The starting design was a 125-residue nanobody modelled against a YraN family protein from Acetobacter. Every structure and outcome described here was computed, and none was measured.

Target sequence: MQRTSHLASRSERGRIAWQSGVNAESVAEQALLSHGWTILLRRARTPAGEIDLVALKDGRLSFIEVKKRQTHTLAVQSISERQRIRIMNGAELLLASHPQWDYDSVAFDVIVVDASNTARRIRDVFWQS

Starting nanobody: QVQLQESGGGLVQAGGSLRLSCAASGRTFTIMVTGWFRKAPGKEREFVAAIRKKGGSTYYADSVKGRFAFSRDNAKNTVYLQMNSLKPEDTAVYYCVASIFSSIPVEDEEIYKYWGQGTQVTVSS

Here is the predicted structure of the unmutated complex.
């Protein structure tokens, strides 16, 4: 996985990193694309909630939550039980409504985007809590 | 959604055998892991065995390894747990479970969204 300004305080460090036109989901998507993933859905709405990205590579279907953090140095973090339930239910609904998707494994991953807009994928997040 | 129905439980003498069945219906194509948990009176629910859809890898709790064998019949959307050399401590309600996620520590009951009603296994001395 390996990616300009609003106004006013052009050099304000924290705000520059989060300027309009660049957001964590876009960075995560570009990182996935650059590593050979196909993006199946973006901001997928379900009755159980919204899933940030659904992507496929080499038969691995991944439901992806994008998180923005100051750095990547955090230990792998668990997701909350509430968020886990939302993602499980949303994934089930999306799988059921897309029987044509060609996959042989299903995962939940987190992509962390730091203040420098560098993305890192944390695999298999459910079981690390 | 997915529904799981267990069968094959019953009463057996120690040293005997039983075969549990779990038939899946509904959107079974979403199932990536099928497994078994059991609940004995006065004990917490515990992992027994699991089988992954991809590759067919099987996993067993240490207490049953070598005595229980998991298999599946994809044409019938059914998995089987062959339980041999049964002991009184194997007495429990056995639950079939399923998950849509593939790369998981199969021992965690939290990852399984689908649960059967349970089938009683009683092993007498």
């Amino acid at each position: 996985m390996q990616r300009t300004s609003h106004l006013a305080s052009r050099s304000e460090r924290g705000r520059i990193a989060w300027q309009s036109g660049v957001n964590a989901e876009s960075v995560a998507e570009q990182a996935l694309l650059s590593h050979g993933w196909t993006i199946l859905l973006r901001r997928a709405r379900t009755p159980a909630g919204e899933i940030d990205l659904v992507a496929l590579k080499d038969g691995r279907l991944s439901f992806i939550e994008v998180k923005k953090r100051q750095t990547h140095t955090l230990a792998v973090q668990s997701i909350s039980e509430r968020q886990r339930i939302r993602i499980m239910n949303g994934a089930e609904l999306l799988l059921a409504s897309h029987p044509q998707w060609d996959y042989d494994s299903v995962a939940f991953d987190v992509i962390v985007v730091d203040a420098s807009n560098t993305a890192r994928r944390i695999r298999d997040v459910f079981w690390q809590s | 959604q997915v529904q799981l129905q267990e069968s094959g439980g019953g009463l057996v003498q120690a040293g005997g055998s039983l075969r549990l069945s779990c038939a899946a219906s509904g959107r079974t194509f979403t199932i990536m892991v099928t497994g078994w948990f059991r609940k004995a009176p006065g004990k917490e629910r515990e992992f027994v065995a699991a089988i992954r859809k991809k590759g067919g890898s099987t996993y067993y709790a240490d207490s049953v390894k070598g005595r229980f064998a998991f298999s599946r019949d994809n044409a019938k959307n059914t998995v089987y747990l062959q339980m041999n050399s049964l002991k009184p401590e194997d007495t429990a309600v056995y639950y079939c479970v399923a998950s849509i996620f593939s790369s998981i520590p199969v021992e965690d009951e939290e990852i399984y969204k689908y649960w059967g009603q349970g089938t009683q296994v009683t092993v007498s001395s």

Residues are numbered sequentially along each chain, without an antibody scheme. The binder's CDR3 loop made most of the contacts. Its Ile100, Lys113 and Tyr114 lay along a target helix around Glu92, its Phe101 sat between that helix and a strand, and its Ser102 hydrogen-bonded to the strand's backbone. CDR1 rested near the end of the helix, while binder Lys54 and Glu110 formed salt bridges with target Asp104 and Arg84, respectively. This design was the initial reference, the running best on which substitutions were made and judged.

Trial 1 put histidine in place of Ser102, which touched target Ser105 and hydrogen-bonded to the backbone of target Val106. The variant scored far below the reference. It could not be placed with confidence, perhaps because a ring does not fit where two backbones approach so closely.

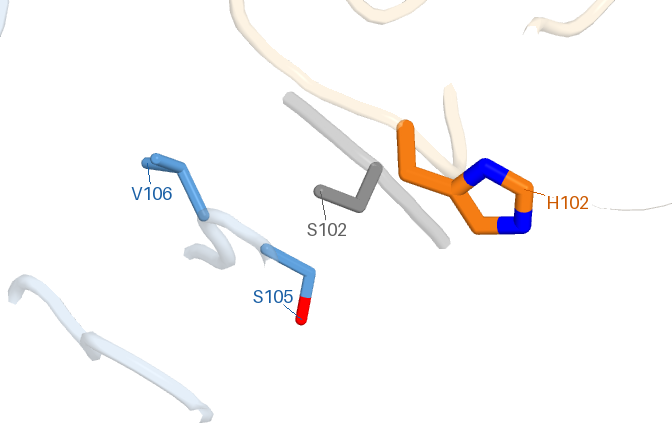
Histidine (orange) in place of binder Ser102 (gray), with target Ser105 and Val106 (blue). Throughout, dashed lines are the polar contacts of just the one model drawn; the discussion ignores those that don't recur across predictions.

Trial 2 tested tyrosine in place of Phe101, whose ring nestled among target Met88, Val106, Ala107, Phe108 and Phe126. The result was a much poorer predicted binder, with no reliable pose. Tyrosine adds only a hydroxyl, so this nonpolar pocket probably lacked room or a hydrogen-bond partner for it.

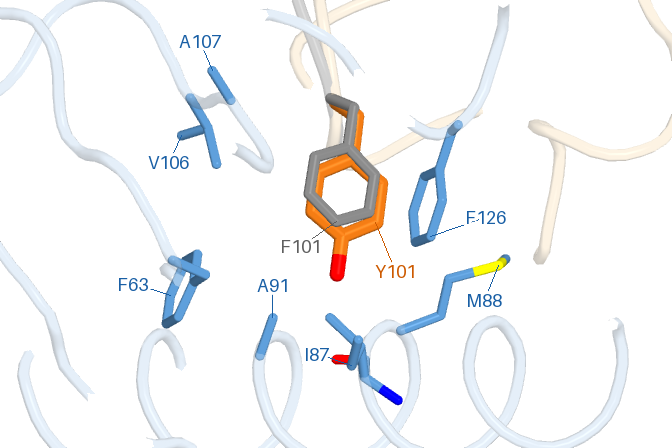
Tyrosine in place of Phe101, overlaid on the earlier pose among target residues including Met88, Val106 and Phe126.

In CDR1, trial 3 introduced leucine in place of Phe29, which leaned on target Pro99. The modelled interaction got weaker. Leucine found no lasting contact, binder Met32 came away from target Ser105 and Val106, and binder Ser102 lost its packing on that serine, suggesting a disturbance beyond the substituted site.

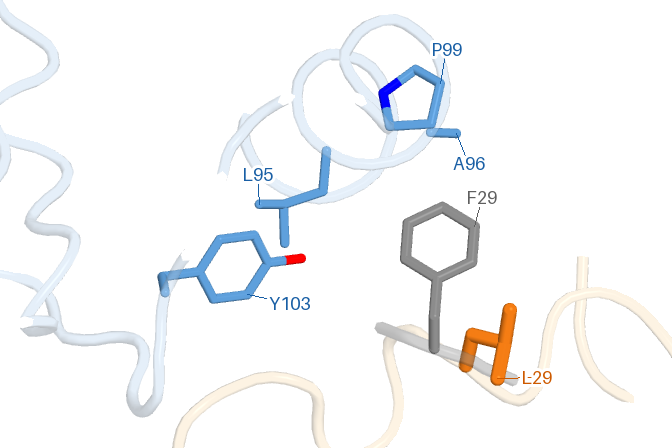
Leucine in place of Phe29, near target Leu95, Ala96, Pro99 and Tyr103.

Trial 4 set leucine in place of Phe101, in the pocket between target Met88 and Phe108. This variant was far inferior by the score, and its placement was uncertain. Hydrophobicity alone was apparently insufficient, as a smaller, branched side chain cannot fill the space of a flat ring.

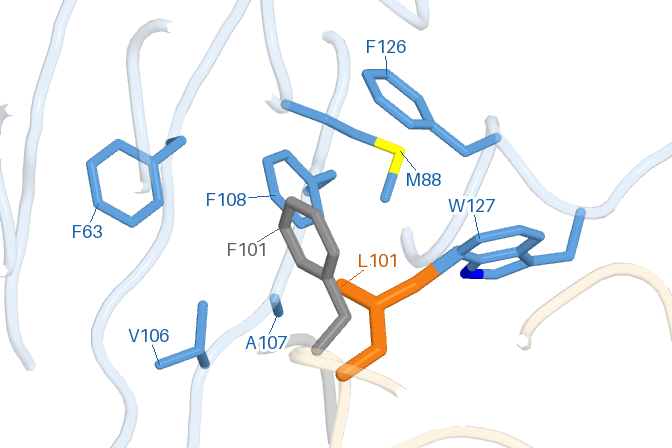
Leucine in place of Phe101, with target residues including Met88, Phe108 and Phe126.

Trial 5 altered the same pocket contact with serine in place of Phe101. It scored below the reference. The nanobody adopted a different pose, in which serine only grazed target Asp104 and Ser105, so the milder penalty was no evidence that serine suited the pocket.

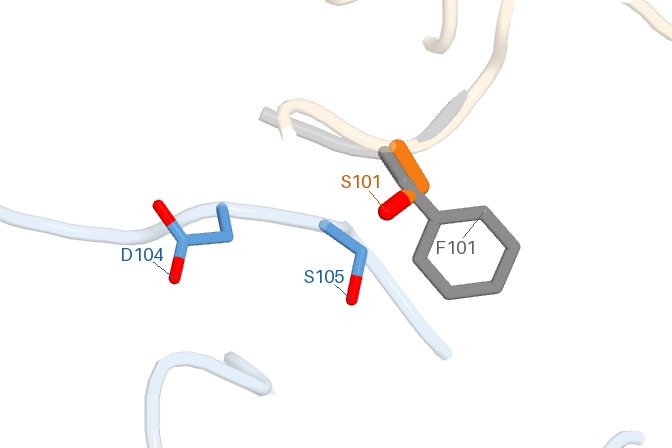
Serine in place of Phe101, with the old binder overlaid on the new pose near target Asp104 and Ser105.

Trial 6 used valine in place of Pro105, a CDR3 residue resting on target Trp127. Predicted binding was essentially unchanged, and proline stayed. Valine kept the tryptophan contact, although binder Tyr114 lost its packing on target Glu92. Either compact nonpolar side chain seemed able to cover the ring.

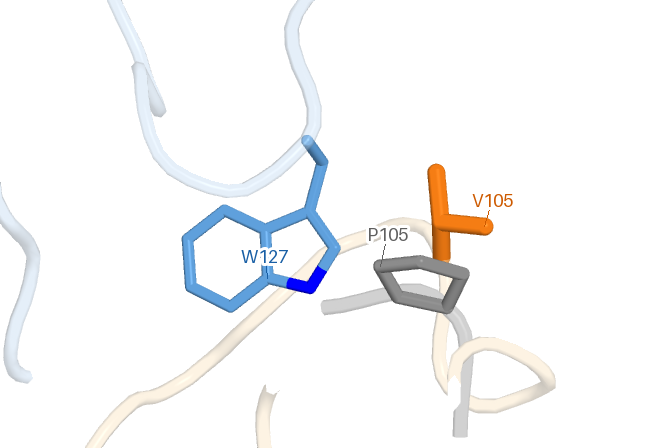
Valine in place of Pro105, beside target Trp127.

Trial 7 put asparagine in place of Phe29, the neighbour of target Pro99. The variant scored about level with the reference and was not adopted. Asparagine only brushed target Tyr103, and binder Met32 lost contact with target Ser105. The aromatic ring thus appeared dispensable at this position.

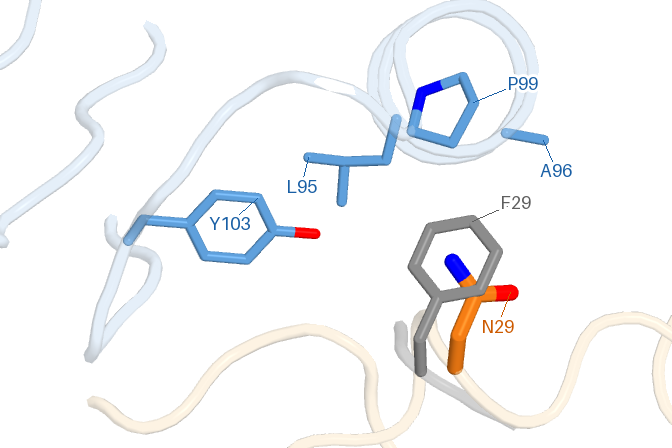
Asparagine in place of Phe29, near target Pro99 and Tyr103.

Trial 8 introduced methionine in place of Ser102, the hydrogen-bond partner of target Val106. The substitution was expected to reduce affinity. The pose shifted, methionine settled against target Tyr103, and CDR1 lost its packing on target Leu95, Ala96 and Pro99. As with histidine, extra bulk probably prevented a close approach to the strand.

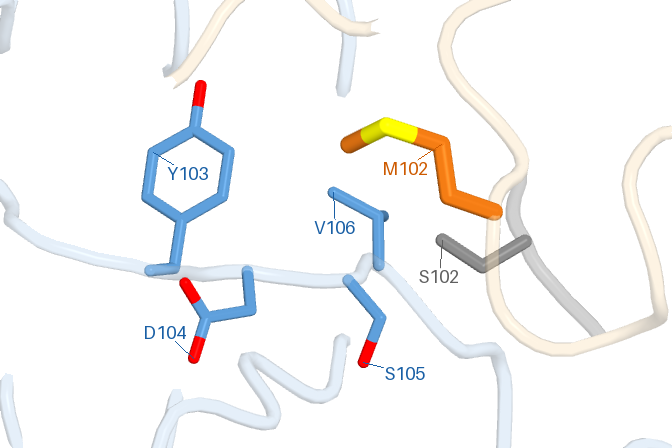
Methionine in place of Ser102, with target Tyr103, Asp104, Ser105 and Val106.

Trial 9 tested leucine in place of Ile104, which lay against target Trp127. This gave a poorer predicted binder, even though leucine reached target Asp124 and Phe126 as well as Trp127. The contacts did not explain the loss.

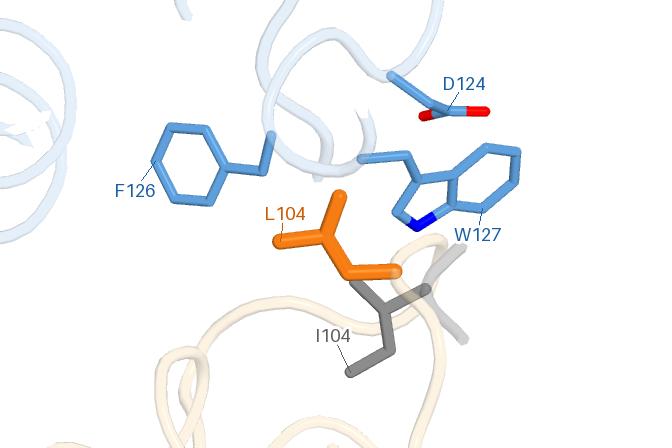
Leucine in place of Ile104, with target Asp124, Phe126 and Trp127.

In trial 10, arginine stood in place of Tyr114, which both packed against and hydrogen-bonded to target Glu92. The modelled interaction got much weaker, and no dependable pose emerged. Arginine can pair with glutamate, but binder Lys113 already did so, and a second positive charge may have been a poor exchange for the ring.

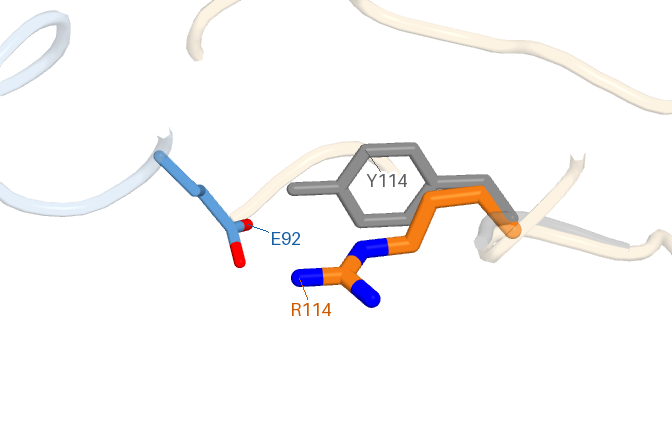
Arginine in place of Tyr114, overlaid on the earlier pose beside target Glu92.

Trial 11 put tyrosine in place of Ile100, which sat on target Ala91, Glu92 and Leu95. The variant scored far below the reference and had no trustworthy placement. The large ring probably crowded a helix face that isoleucine fitted closely.

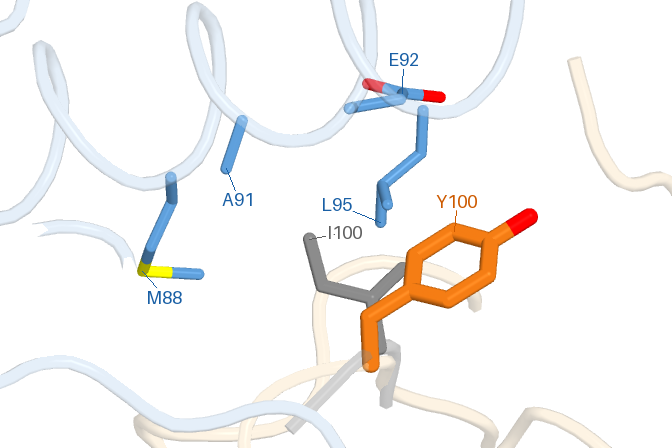
Tyrosine in place of Ile100, overlaid on the earlier pose with target Met88, Ala91, Glu92 and Leu95.

Trial 12 used methionine in place of Ile111, a CDR3 residue that scarcely reached target Met88. The variant was superior by the score and became the reference. Methionine packed against target Arg84 and Phe126, and binder Phe101 gained contact with target Ala91, while binder Ile104 eased off target Trp127. The longer, flexible side chain likely reached a surface that isoleucine could not.

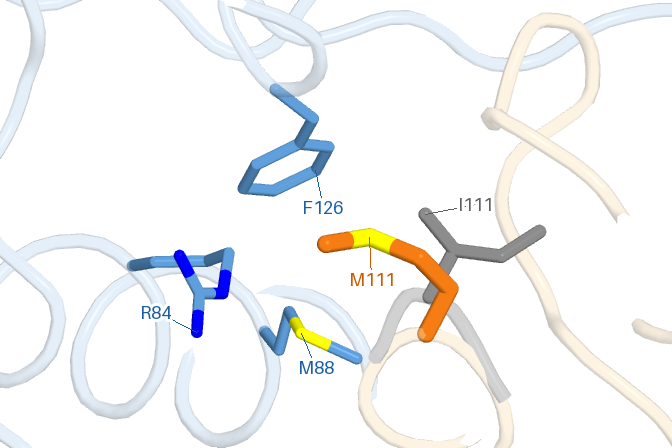
Methionine in place of Ile111, with target Arg84, Met88 and Phe126.

With Met111 carried forward, trial 13 added methionine in place of Ile104, now only skimming target Trp127. It was a much poorer predicted binder. The new methionine met that tryptophan, as did binder Phe101 and Met111, and binder Phe29 reached target Ala96. However, binder Phe101, Ser103 and Lys113 lost packing on target Ala91, Asp124 and Glu92, respectively. CDR3 may have rearranged at the expense of its overall fit.

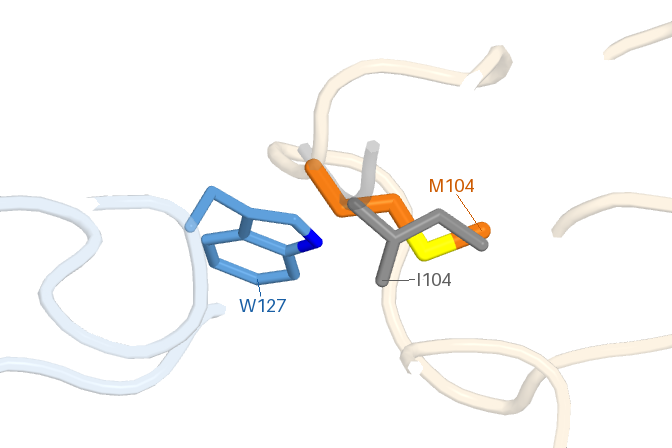
Methionine in place of Ile104, beside target Trp127.

Trial 14 set lysine in place of Ile104, at the same glancing contact with target Trp127. The substitution was expected to reduce affinity sharply, and the pose was unresolved. Given the leucine and methionine results, isoleucine's branch next to the backbone may have helped to shape the loop.

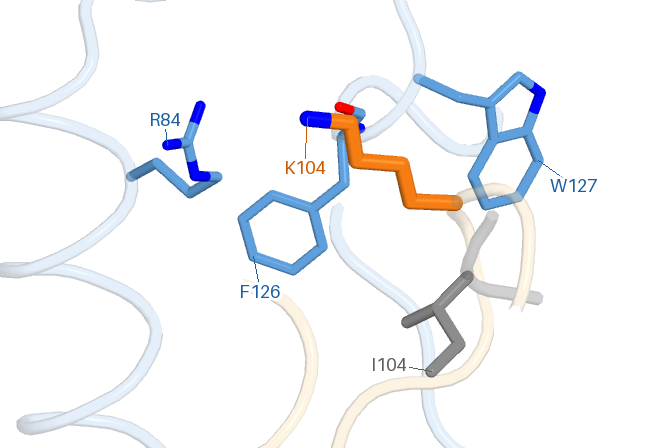
Lysine in place of Ile104, overlaid on the earlier pose near target Arg84, Phe126 and Trp127.

Trial 15 introduced lysine in place of Phe29, which still rested on target Pro99. The modelled interaction got stronger, and Lys29 joined Met111 in the reference. Lysine hydrogen-bonded to the backbone of target Pro99 and Trp101 and lay along target Tyr103. This loop's carbonyls apparently favored a long hydrogen-bond donor, whereas the leucine side chain had no donor and asparagine had less reach.

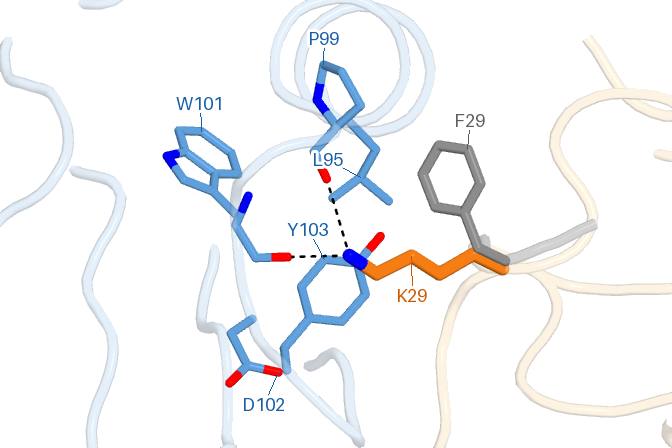
Lysine in place of Phe29, with target residues including Pro99, Trp101 and Tyr103.

Trial 16 tested serine in place of Glu110, which formed a salt bridge with target Arg84 but also lay near target Glu81. Predicted affinity held about steady, and glutamate was retained. Serine made only a faint contact with target Met88. Losing an attraction and a repulsion together may have cancelled out.

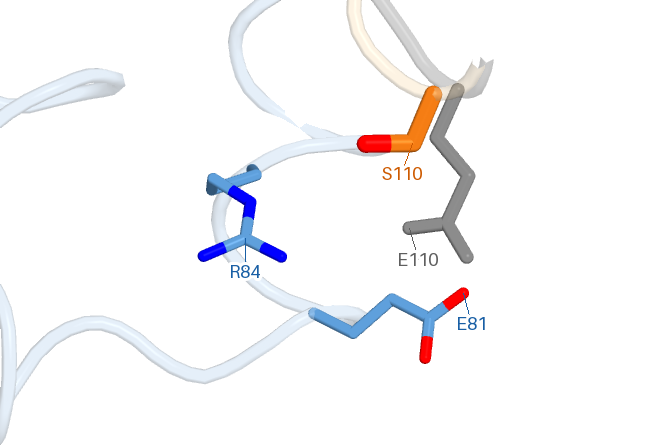
Serine in place of Glu110, near target Glu81 and Arg84.

Trial 17 put glycine in place of Ser99, a CDR3 residue with no consistent target contact. The variant scored above the reference and replaced it. Glycine made no steady contact either, but binder Phe101 now also touched target Phe63. The benefit was presumably indirect, with a freer backbone letting the nearby ring settle into its pocket.

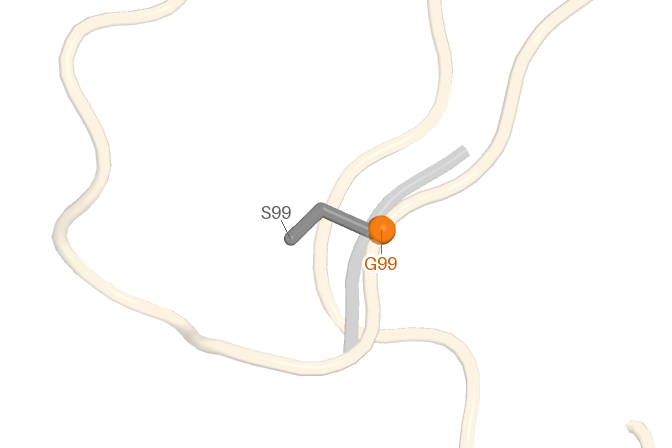
Glycine in place of Ser99, with no target residue close enough to be drawn.

Trial 18 used lysine in place of Arg27, which packed against target Ala96 and hydrogen-bonded to its backbone. The two designs were comparable by the score, so arginine remained. Lysine reproduced both contacts, suggesting that either long, positive side chain could serve at this helix end.

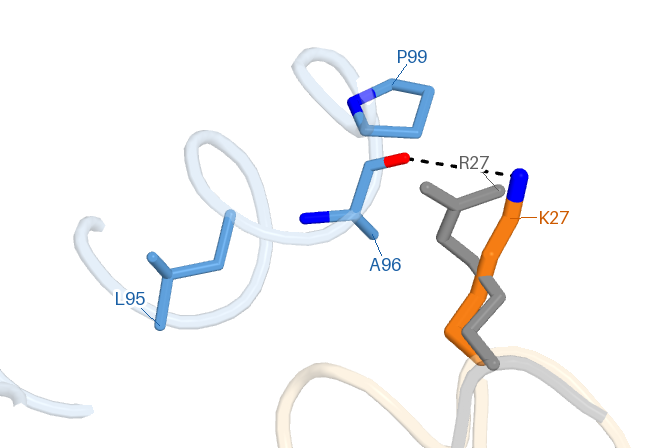
Lysine in place of Arg27, near target Leu95, Ala96 and Pro99.

The best design overall carried lysine in place of Phe29, glycine in place of Ser99 and methionine in place of Ile111. It was a far better predicted binder than the start, with a confidently modelled interface.

Final nanobody: QVQLQESGGGLVQAGGSLRLSCAASGRTKTIMVTGWFRKAPGKEREFVAAIRKKGGSTYYADSVKGRFAFSRDNAKNTVYLQMNSLKPEDTAVYYCVAGIFSSIPVEDEEMYKYWGQGTQVTVSS

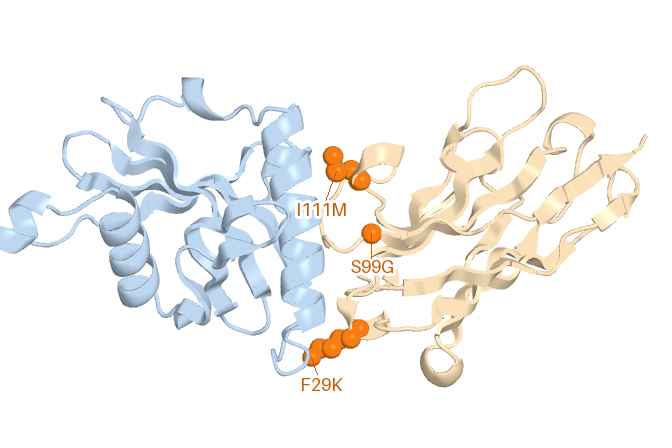
The whole final complex, with the target pale blue, the binder pale orange and the side chains that differ from the start as orange spheres.

Against this target, the predictions favored a closely fitted CDR3 core: isoleucine at binder position 100 against the helix, phenylalanine at 101 in the nonpolar pocket, and a small serine at 102 bonded to the backbone of target Val106. Binder Lys113 and Tyr114 engaged target Glu92 alongside this core. Glycine at 99 and isoleucine at 104 were also preferred, possibly for their effects on loop shape.

Around the core, the predictions favored side chains with reach: methionine at binder position 111 to meet target Arg84 and Phe126, and lysine at 29 to bond to the target loop's backbone. Valine at 105, serine at 110 and lysine at 27 were tolerated without gain. The changes to avoid, by the same predictions, were extra bulk at 100 or 102, leucine at 29, arginine at 114, and even conservative replacements of binder Phe101 or Ile104.